# Mutating a helical minibinder against a Toprim domain-containing protein

The binder covers a helical surface on its target, a Toprim domain-containing protein. One side of this surface is acidic, lined with glutamates and an aspartate. Beside it, tyrosine, isoleucine, proline and leucine form a hydrophobic patch with lysines at its edge. All structures here are computed models, and the binding outcomes are predictions drawn from them, not measurements.

Target sequence: MTNQEVEEELIKLLKENNDKQVIVEGKRDKQALCSFGFKKILTLSKGIYETTEDLKEKEVLILTDFDSEGREIAKKFNSILQPLGYKVDKETRRKVDFMFNKLNIRKIEELRGVLNG

Starting binder, 87 residues: GLQEMLEEVIRKIARTKLSLKASIAALAQMEADFAAEAASEEGMTPEERADAESAIQTMRDHIEGLKRYLQQKKRDREAYRAGRLPQ

In silico complex, binder last:
């Protein structure tokens, strides 16, 4: 697949899931996801405890960066939220991860470049 | 203003207490499930055991963080009641 084909699939995937409540690491990540139509974006700026308290729905998508730190954060949220009865959408995260790897990007904020071409 | 900040922190305290109670109950269930699986005839693989222990420790750490967060919000509440901004 070409980079353009991967980008088109990634845009489609994100737009198909933009009704979901999503956790990202920071403000720049939030701004990037706003461009894909996400409306329920929580950042970790105030820490994991406040982010967890601010969840309004039982389903959550975790889009922390795909470097070692971001993966550790995702694993931590998974370990906290699943026993509390949340549905963590690991499948969508996995699909995004695959496309990021194909595009040789790791940070969610880099999605800004995907839409801008 | 201060009155809106006080009302918000009171709501946060109530919500955090509920989350703490739920997390403590979840930890107890996780520990019980771990003990039962470890004692079963099939037992646990080393990887399964490590994953379960890691998840339990993560929940313990989360509970300790919630306790600290709750105490900070209670301090914020008392500051607001006294007409001060919290530090």
């Amino acid at each position: 697949m070409t980079n353009q084909e991967v980008e088109e699939e990634l845009i489609k995937l994100l737009k198909e899931n933009n009704d979901k409540q999503v956790i990202v690491e920071g403000k720049r990540d939030k701004q990037a996801l706003c461009s894909f139509g996400f409306k329920k974006i929580l950042t970790l700026s105030k820490g994991i405890y406040e982010t967890t308290e601010d969840l309004k729905e039982k389903e959550v998508l975790i889009l922390t960066d795909f470097d070692s730190e971001g993966r550790e954060i995702a694993k931590k949220f998974n370990s906290i939220l699943q026993p509390l009865g949340y549905k963590v959408d690991k499948e969508t995260r996995r699909k995004v991860d695959f496309m990021f790897n194909k595009l040789n990007i790791r940070k969610i904020e880099e999605l800004r470049g995907v839409l801008n071409g | 203003g201060l009155q809106e900040m006080l009302e918000e922190v009171i709501r946060k305290i109530a919500r955090t207490k509920l989350s703490l109670k739920a997390s403590i109950a979840a930890l107890a269930q996780m520990e019980a499930d771990f003990a039962a699986e470890a004692a079963s005839e099939e037992g646990m693989t080393p990887e399964e055991r490590a994953d379960a222990e890691s998840a339990i420790q993560t929940m313990r750490d989360h509970i300790e963080g919630l306790k600290r967060y709750l105490q900070q919000k209670k301090r914020d509440r008392e500051a607001y009641r006294a007409g001060r901004l919290p530090q």

On binder helix 1, K12 and R15 form salt bridges with target E50 and D54, S19 hydrogen-bonds to target E53, and A26 and M30 rest against target P83. On helix 2, T58, M59 and H62 gather around target I80, while Y69 hydrogen-bonds to target E50.

Each mutant is built on the running best, initially this starting design. Residues belong to the binder unless labelled as the target's.

## R to E at position 15, Y to P at position 69

If the binder takes R to E at position 15 and Y to P at position 69, it is predicted to bind far less strongly. E15 loses the salt bridge to target D54 and brings negative charge to an acidic surface. P69 still touches target E50 but gives up the hydrogen bond, and proline tends to disrupt helices. Either mutation could be responsible, and neither is kept.

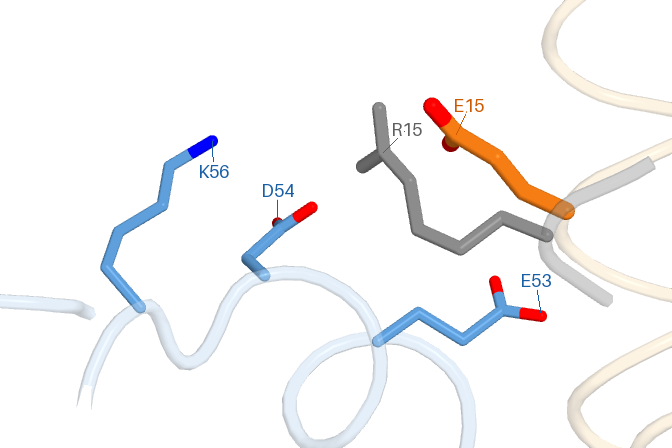
R to E at position 15, with the old side chain gray, the new one orange, and target E53, D54 and K56 blue. The close-ups each come from a single predicted structure, whose polar contacts are dashed; only those that persist from model to model count as bonds in the text.

## M to I at position 30, S to N at position 54

The mutant with M to I at position 30 and S to N at position 54 is flagged by prediction as probably looser than the running best. I30 meets target P83 as methionine does, and residue 54 only grazes target K75 in either form. These contacts do not explain the decline, and the pair is dropped.

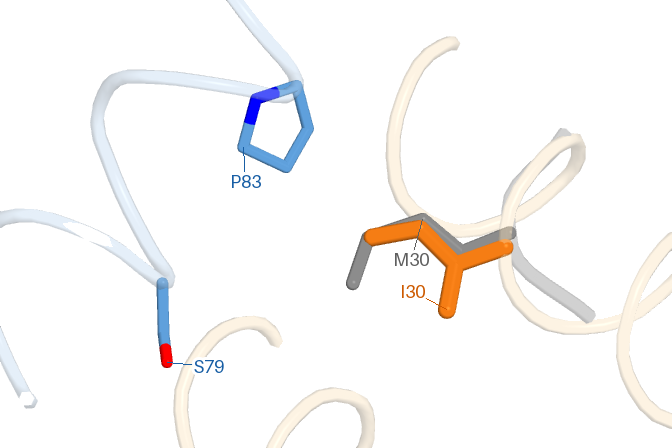
M to I at position 30, with target S79 and P83.

## K to R at position 12, S to Y at position 23

For K to R at position 12 with S to Y at position 23, the computed call is far worse. The mutant cannot be placed reliably on the target, so its contacts are unknown. Arginine could in principle preserve the salt bridge from K12 to target E50. Tyrosine may be too large where S23 skims target L84, though the pairing leaves this unproven.

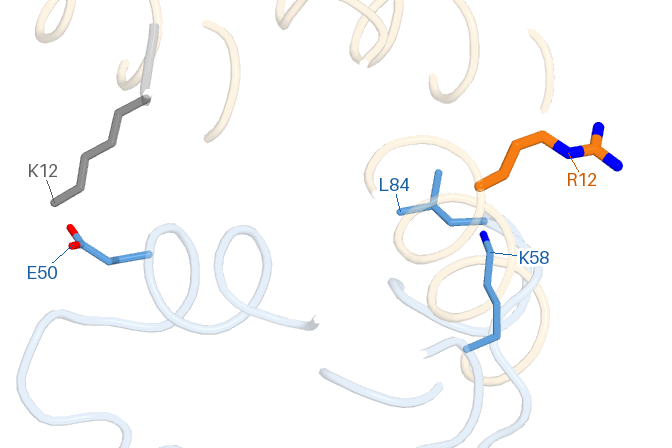
K to R at position 12, laid onto the earlier design's pose, with target E50, K58 and L84.

## S to G at position 23

The mutant carrying S to G at position 23 is predicted to engage the target far less strongly than the running best. Although S23 hardly reaches target L84, this mutation alone leaves the binding arrangement uncertain. Glycine's flexibility may destabilize helix 1, which would make the position matter despite its marginal contact. Serine stays.

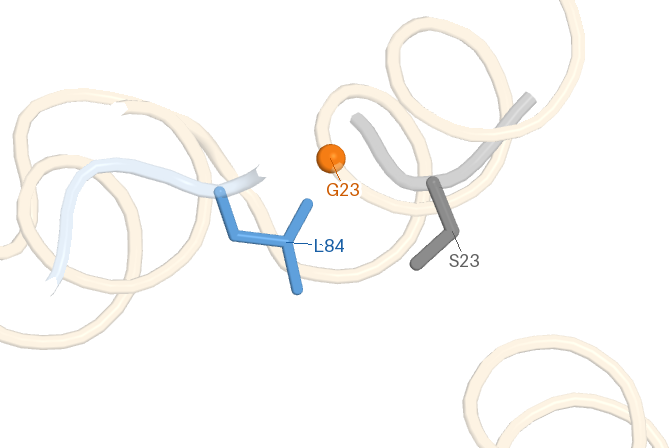
S to G at position 23, laid onto the earlier design's pose, with target L84.

## A to Y at position 26, D to E at position 61

With A to Y at position 26 and D to E at position 61 in place, the modelled binder appears to fall far short of the running best. No dependable arrangement emerges. Beforehand, A26 sits against target P83, while D61 only brushes target Y49. Crowding by the tyrosine is plausible, but cannot be separated from the other mutation.

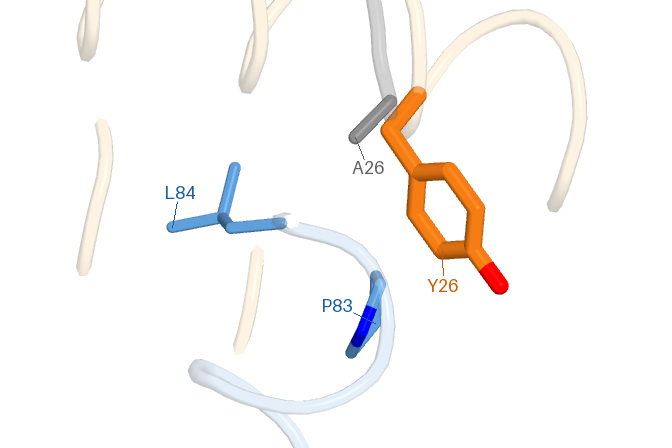
A to Y at position 26, with target P83 and L84.

## D to E at position 51, H to Y at position 62

If the binder takes D to E at position 51 and H to Y at position 62, it is expected to bind more strongly. D51 has no stable partner, whereas glutamate, one carbon longer, forms a salt bridge with target K75. Y62 keeps histidine's packing against target Y49 and I80, though not target T52, and its larger ring may suit this hydrophobic spot. Either could supply the gain, and both enter the running best.

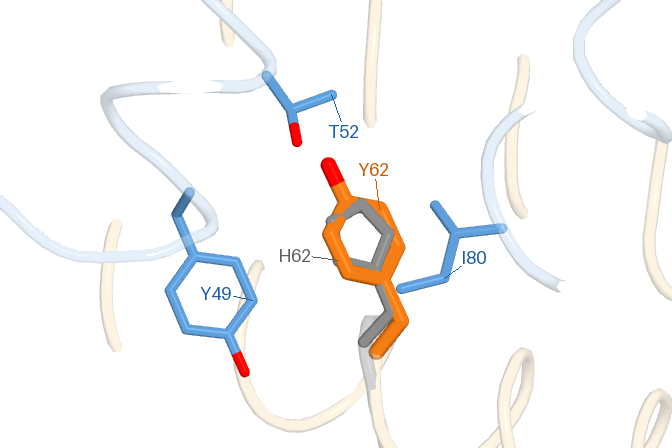
H to Y at position 62, with target Y49, T52 and I80.

## A to Y at position 26, Y to W at position 69

Prediction flags A to Y at position 26 with Y to W at position 69 as probably much looser than the running best. W69 spreads across target Y49, E50 and E53 but loses tyrosine's hydrogen bond to target E50. Y26 still meets target P83, yet M30 loses that proline and M59 loses target I80. The bulkier rings may hold neighboring side chains away from the surface.

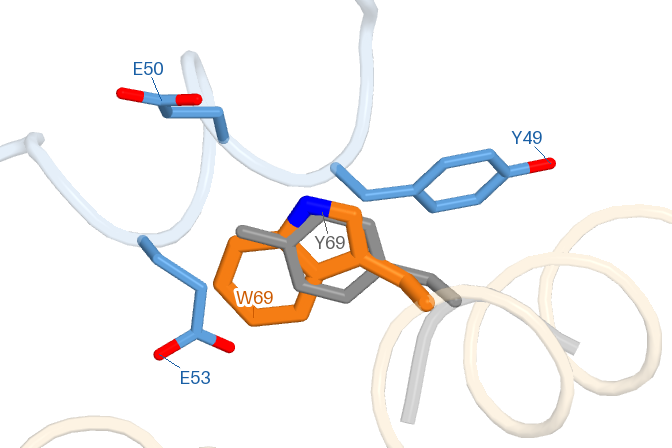
Y to W at position 69, with target Y49, E50 and E53.

## M to F at position 59, G to F at position 65

For M to F at position 59 with G to F at position 65, the computed call is no real difference. F59 keeps target I80 and P83 and adds target L84, F65 lies against target Y49 and E50, and Y62 gains contacts too. However, K12 loses its salt bridge to target E50, and L66 and Y69 lose their packing against target Y49. Gains and losses may cancel, and neither mutation is kept.

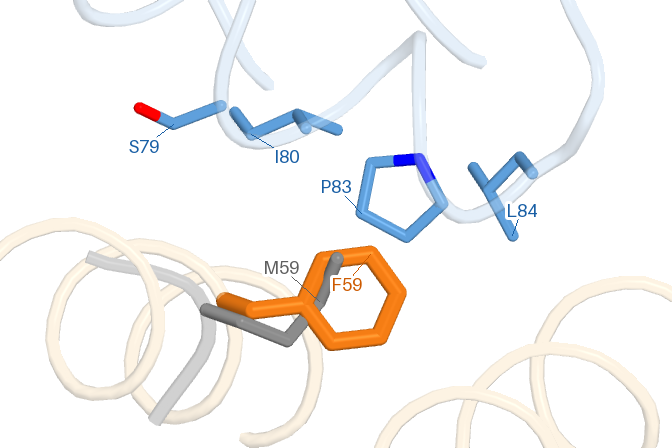
M to F at position 59, with target S79, I80, P83 and L84.

## F to A at position 34, Y to F at position 62

The mutant carrying F to A at position 34 and Y to F at position 62 is predicted to engage the target about as strongly as the running best. Residue 34 has no lasting target contact in either form. F62 retains target Y49 and I80 and adds target T52, suggesting that the ring matters more than the hydroxyl in this design. The running best is unchanged.

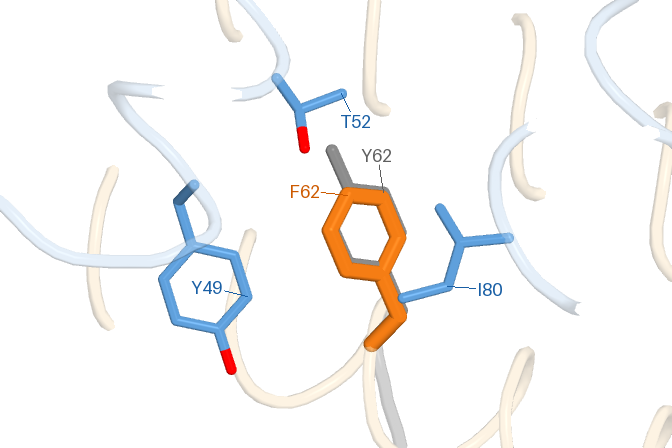
Y to F at position 62, with target Y49, T52 and I80.

## T to H at position 16, Y to L at position 62

With T to H at position 16 and Y to L at position 62 in place, the modelled binder appears to underperform the running best by a wide margin. Its placement becomes unreliable. Leucine may be a poor substitute for a flat ring against target Y49 and I80, or histidine may fit badly where T16 lightly touches target E53.

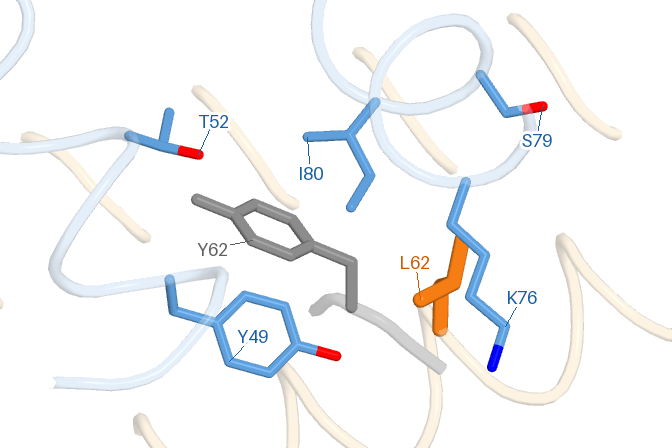
Y to L at position 62, with target Y49, T52, K76, S79 and I80.

## L to I at position 20

If the binder takes L to I at position 20, it is predicted to bind more strongly. Neither side chain makes steady contact with the target. Elsewhere, T16 gains a backbone hydrogen bond with target E53, and Y62 both packs against and hydrogen-bonds to target T52. The effect is presumably indirect, perhaps through a shift in how the binder's helices sit together. I20 joins the running best.

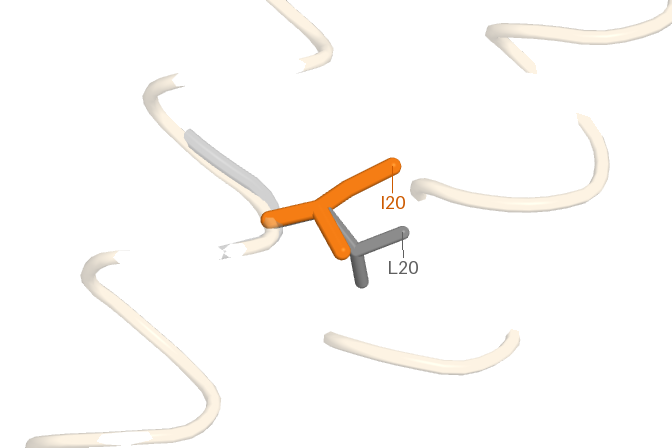
L to I at position 20, with no target residue near enough to draw.

## R to E at position 15, A to P at position 26

Prediction flags R to E at position 15 with A to P at position 26 as probably much looser than the running best. R15 now lies against target E53 and hydrogen-bonds to its backbone, whereas E15 puts a like charge beside it. P26 touches target L84 as well as target P83 but may distort helix 1, and Y62 loses its hydrogen bond to target T52. New contacts, including a salt bridge from K12 to target D54, do not rescue the pair.

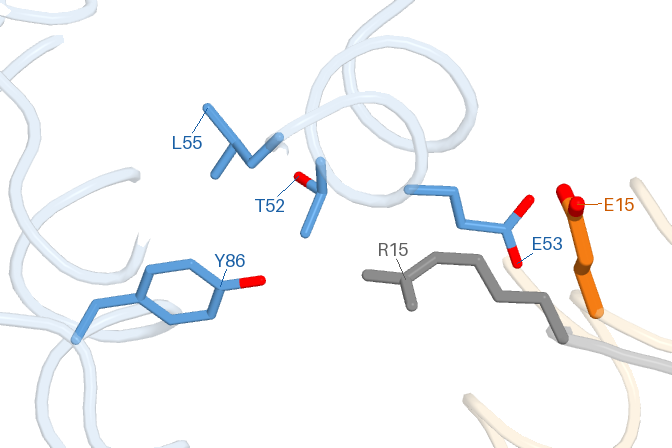
R to E at position 15, with target T52, E53, L55 and Y86.

## K to E at position 12, A to G at position 26

For K to E at position 12 with A to G at position 26, the computed call is far worse. Reversing the charge removes the salt bridge to target E50, and without alanine's methyl group residue 26 scarcely reaches target P83. Hydrogen bonds from T16 to target E53 and from Y62 to target T52 also disappear, although R15 regains its bridge to target D54. Both mutations plausibly contribute.

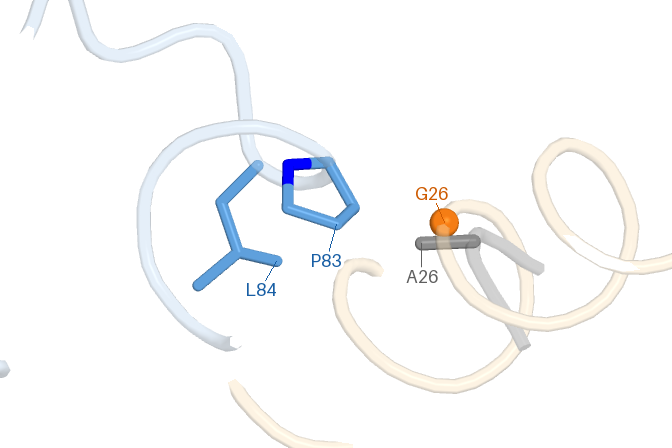
A to G at position 26, with target P83 and L84.

## A to T at position 55, D to I at position 61

The mutant carrying A to T at position 55 and D to I at position 61 is expected to engage the target about as strongly as the running best. T55 makes fuller contact with target S79, I61 stays at the fringe of target Y49, and K12 gains a salt bridge to target D54. Added contacts need not improve a prediction, and the pair is left behind.

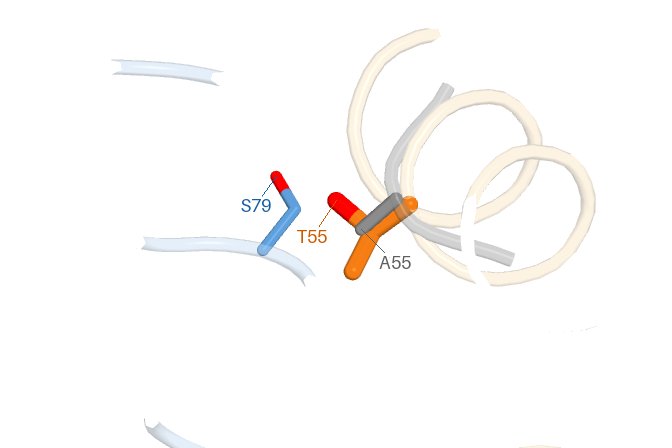
A to T at position 55, with target S79.

## E to Q at position 51, G to F at position 65

With E to Q at position 51 and G to F at position 65 in place, the modelled binder appears far weaker than the running best. It finds no trustworthy placement. E51 only brushes target K75 in the running best, but neutralizing it may remove a longer-range attraction. F65 adds bulk near target Y49, although the earlier mutant with F59 tolerates it. The cause remains unresolved.

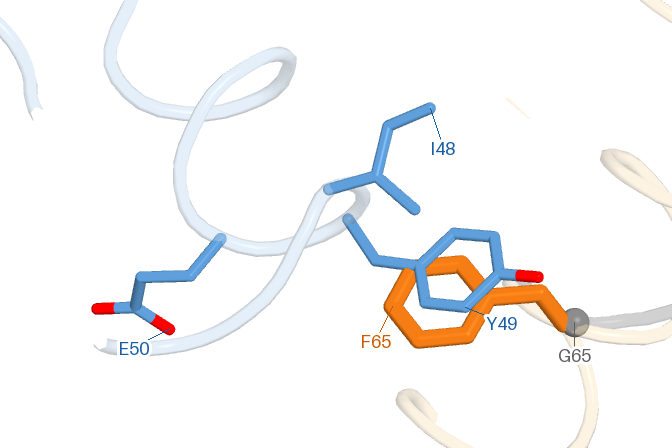
G to F at position 65, laid onto the earlier design's pose, with target I48, Y49 and E50.

## R to K at position 15, T to I at position 58

If the binder takes R to K at position 15 and T to I at position 58, it is predicted to bind more strongly. K15 keeps a positive charge against target E53 but loses arginine's hydrogen bond to the backbone. I58 contacts target S79 and I80 just as threonine does, and its nonpolar side chain may better match that isoleucine. Neither mutation is tested alone, and both are kept.

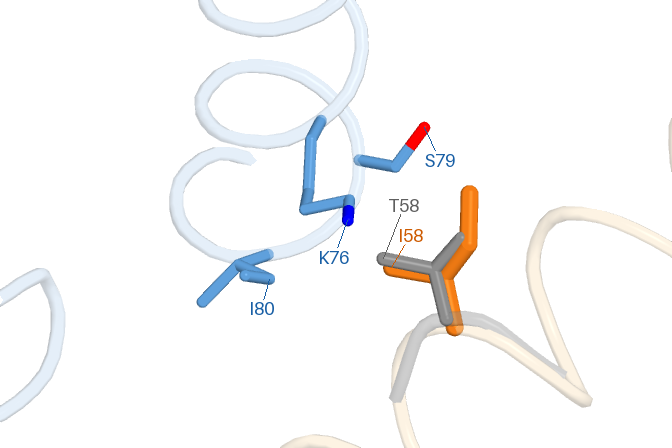
T to I at position 58, with target K76, S79 and I80.

## The resulting design

The overall best combines R to K at position 15, L to I at position 20, D to E at position 51, T to I at position 58 and H to Y at position 62. Its predicted binding is far better than the starting design's, and its interface is modelled with confidence.

Final sequence: GLQEMLEEVIRKIAKTKLSIKASIAALAQMEADFAAEAASEEGMTPEERAEAESAIQIMRDYIEGLKRYLQQKKRDREAYRAGRLPQ

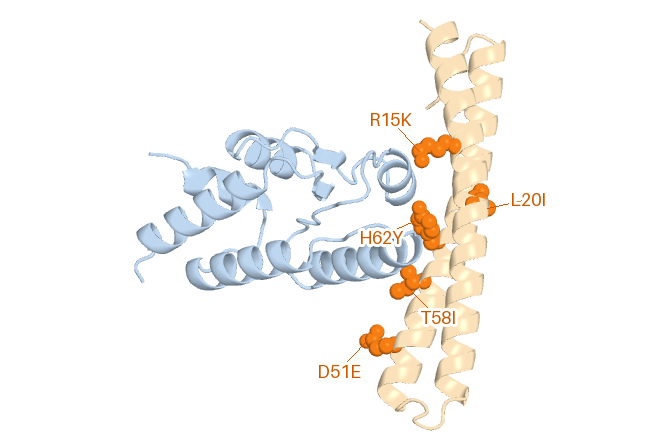
The final complex, with the target pale blue, the binder pale orange, and side chains that differ from the start as orange spheres.

## What this target wants from a binder

Over the hydrophobic patch, the predictions favor closely fitted nonpolar side chains: A26 and M30 against target P83, and I58 and M59 around target I80. Position 62 suits a tyrosine or phenylalanine ring against target Y49, T52 and I80. Away from direct contact, isoleucine is favored over leucine at position 20.

Along the acidic side, the predictions favor positive charges and hydrogen-bonding groups. K12 and K73 form salt bridges with target E50, and Y69 hydrogen-bonds to it while joining L66 against target Y49. K15, T16 and S19 meet target E53. At the other edge, E51 pairs with target K75.

The predictions disfavor glycine at position 23. With less certainty, because these mutations come in pairs, they also argue against negative charge at positions 12 and 15, proline within the helices, replacing the small alanine at position 26, losing the aromatic ring at position 62, and giving up tyrosine's hydrogen bond at position 69.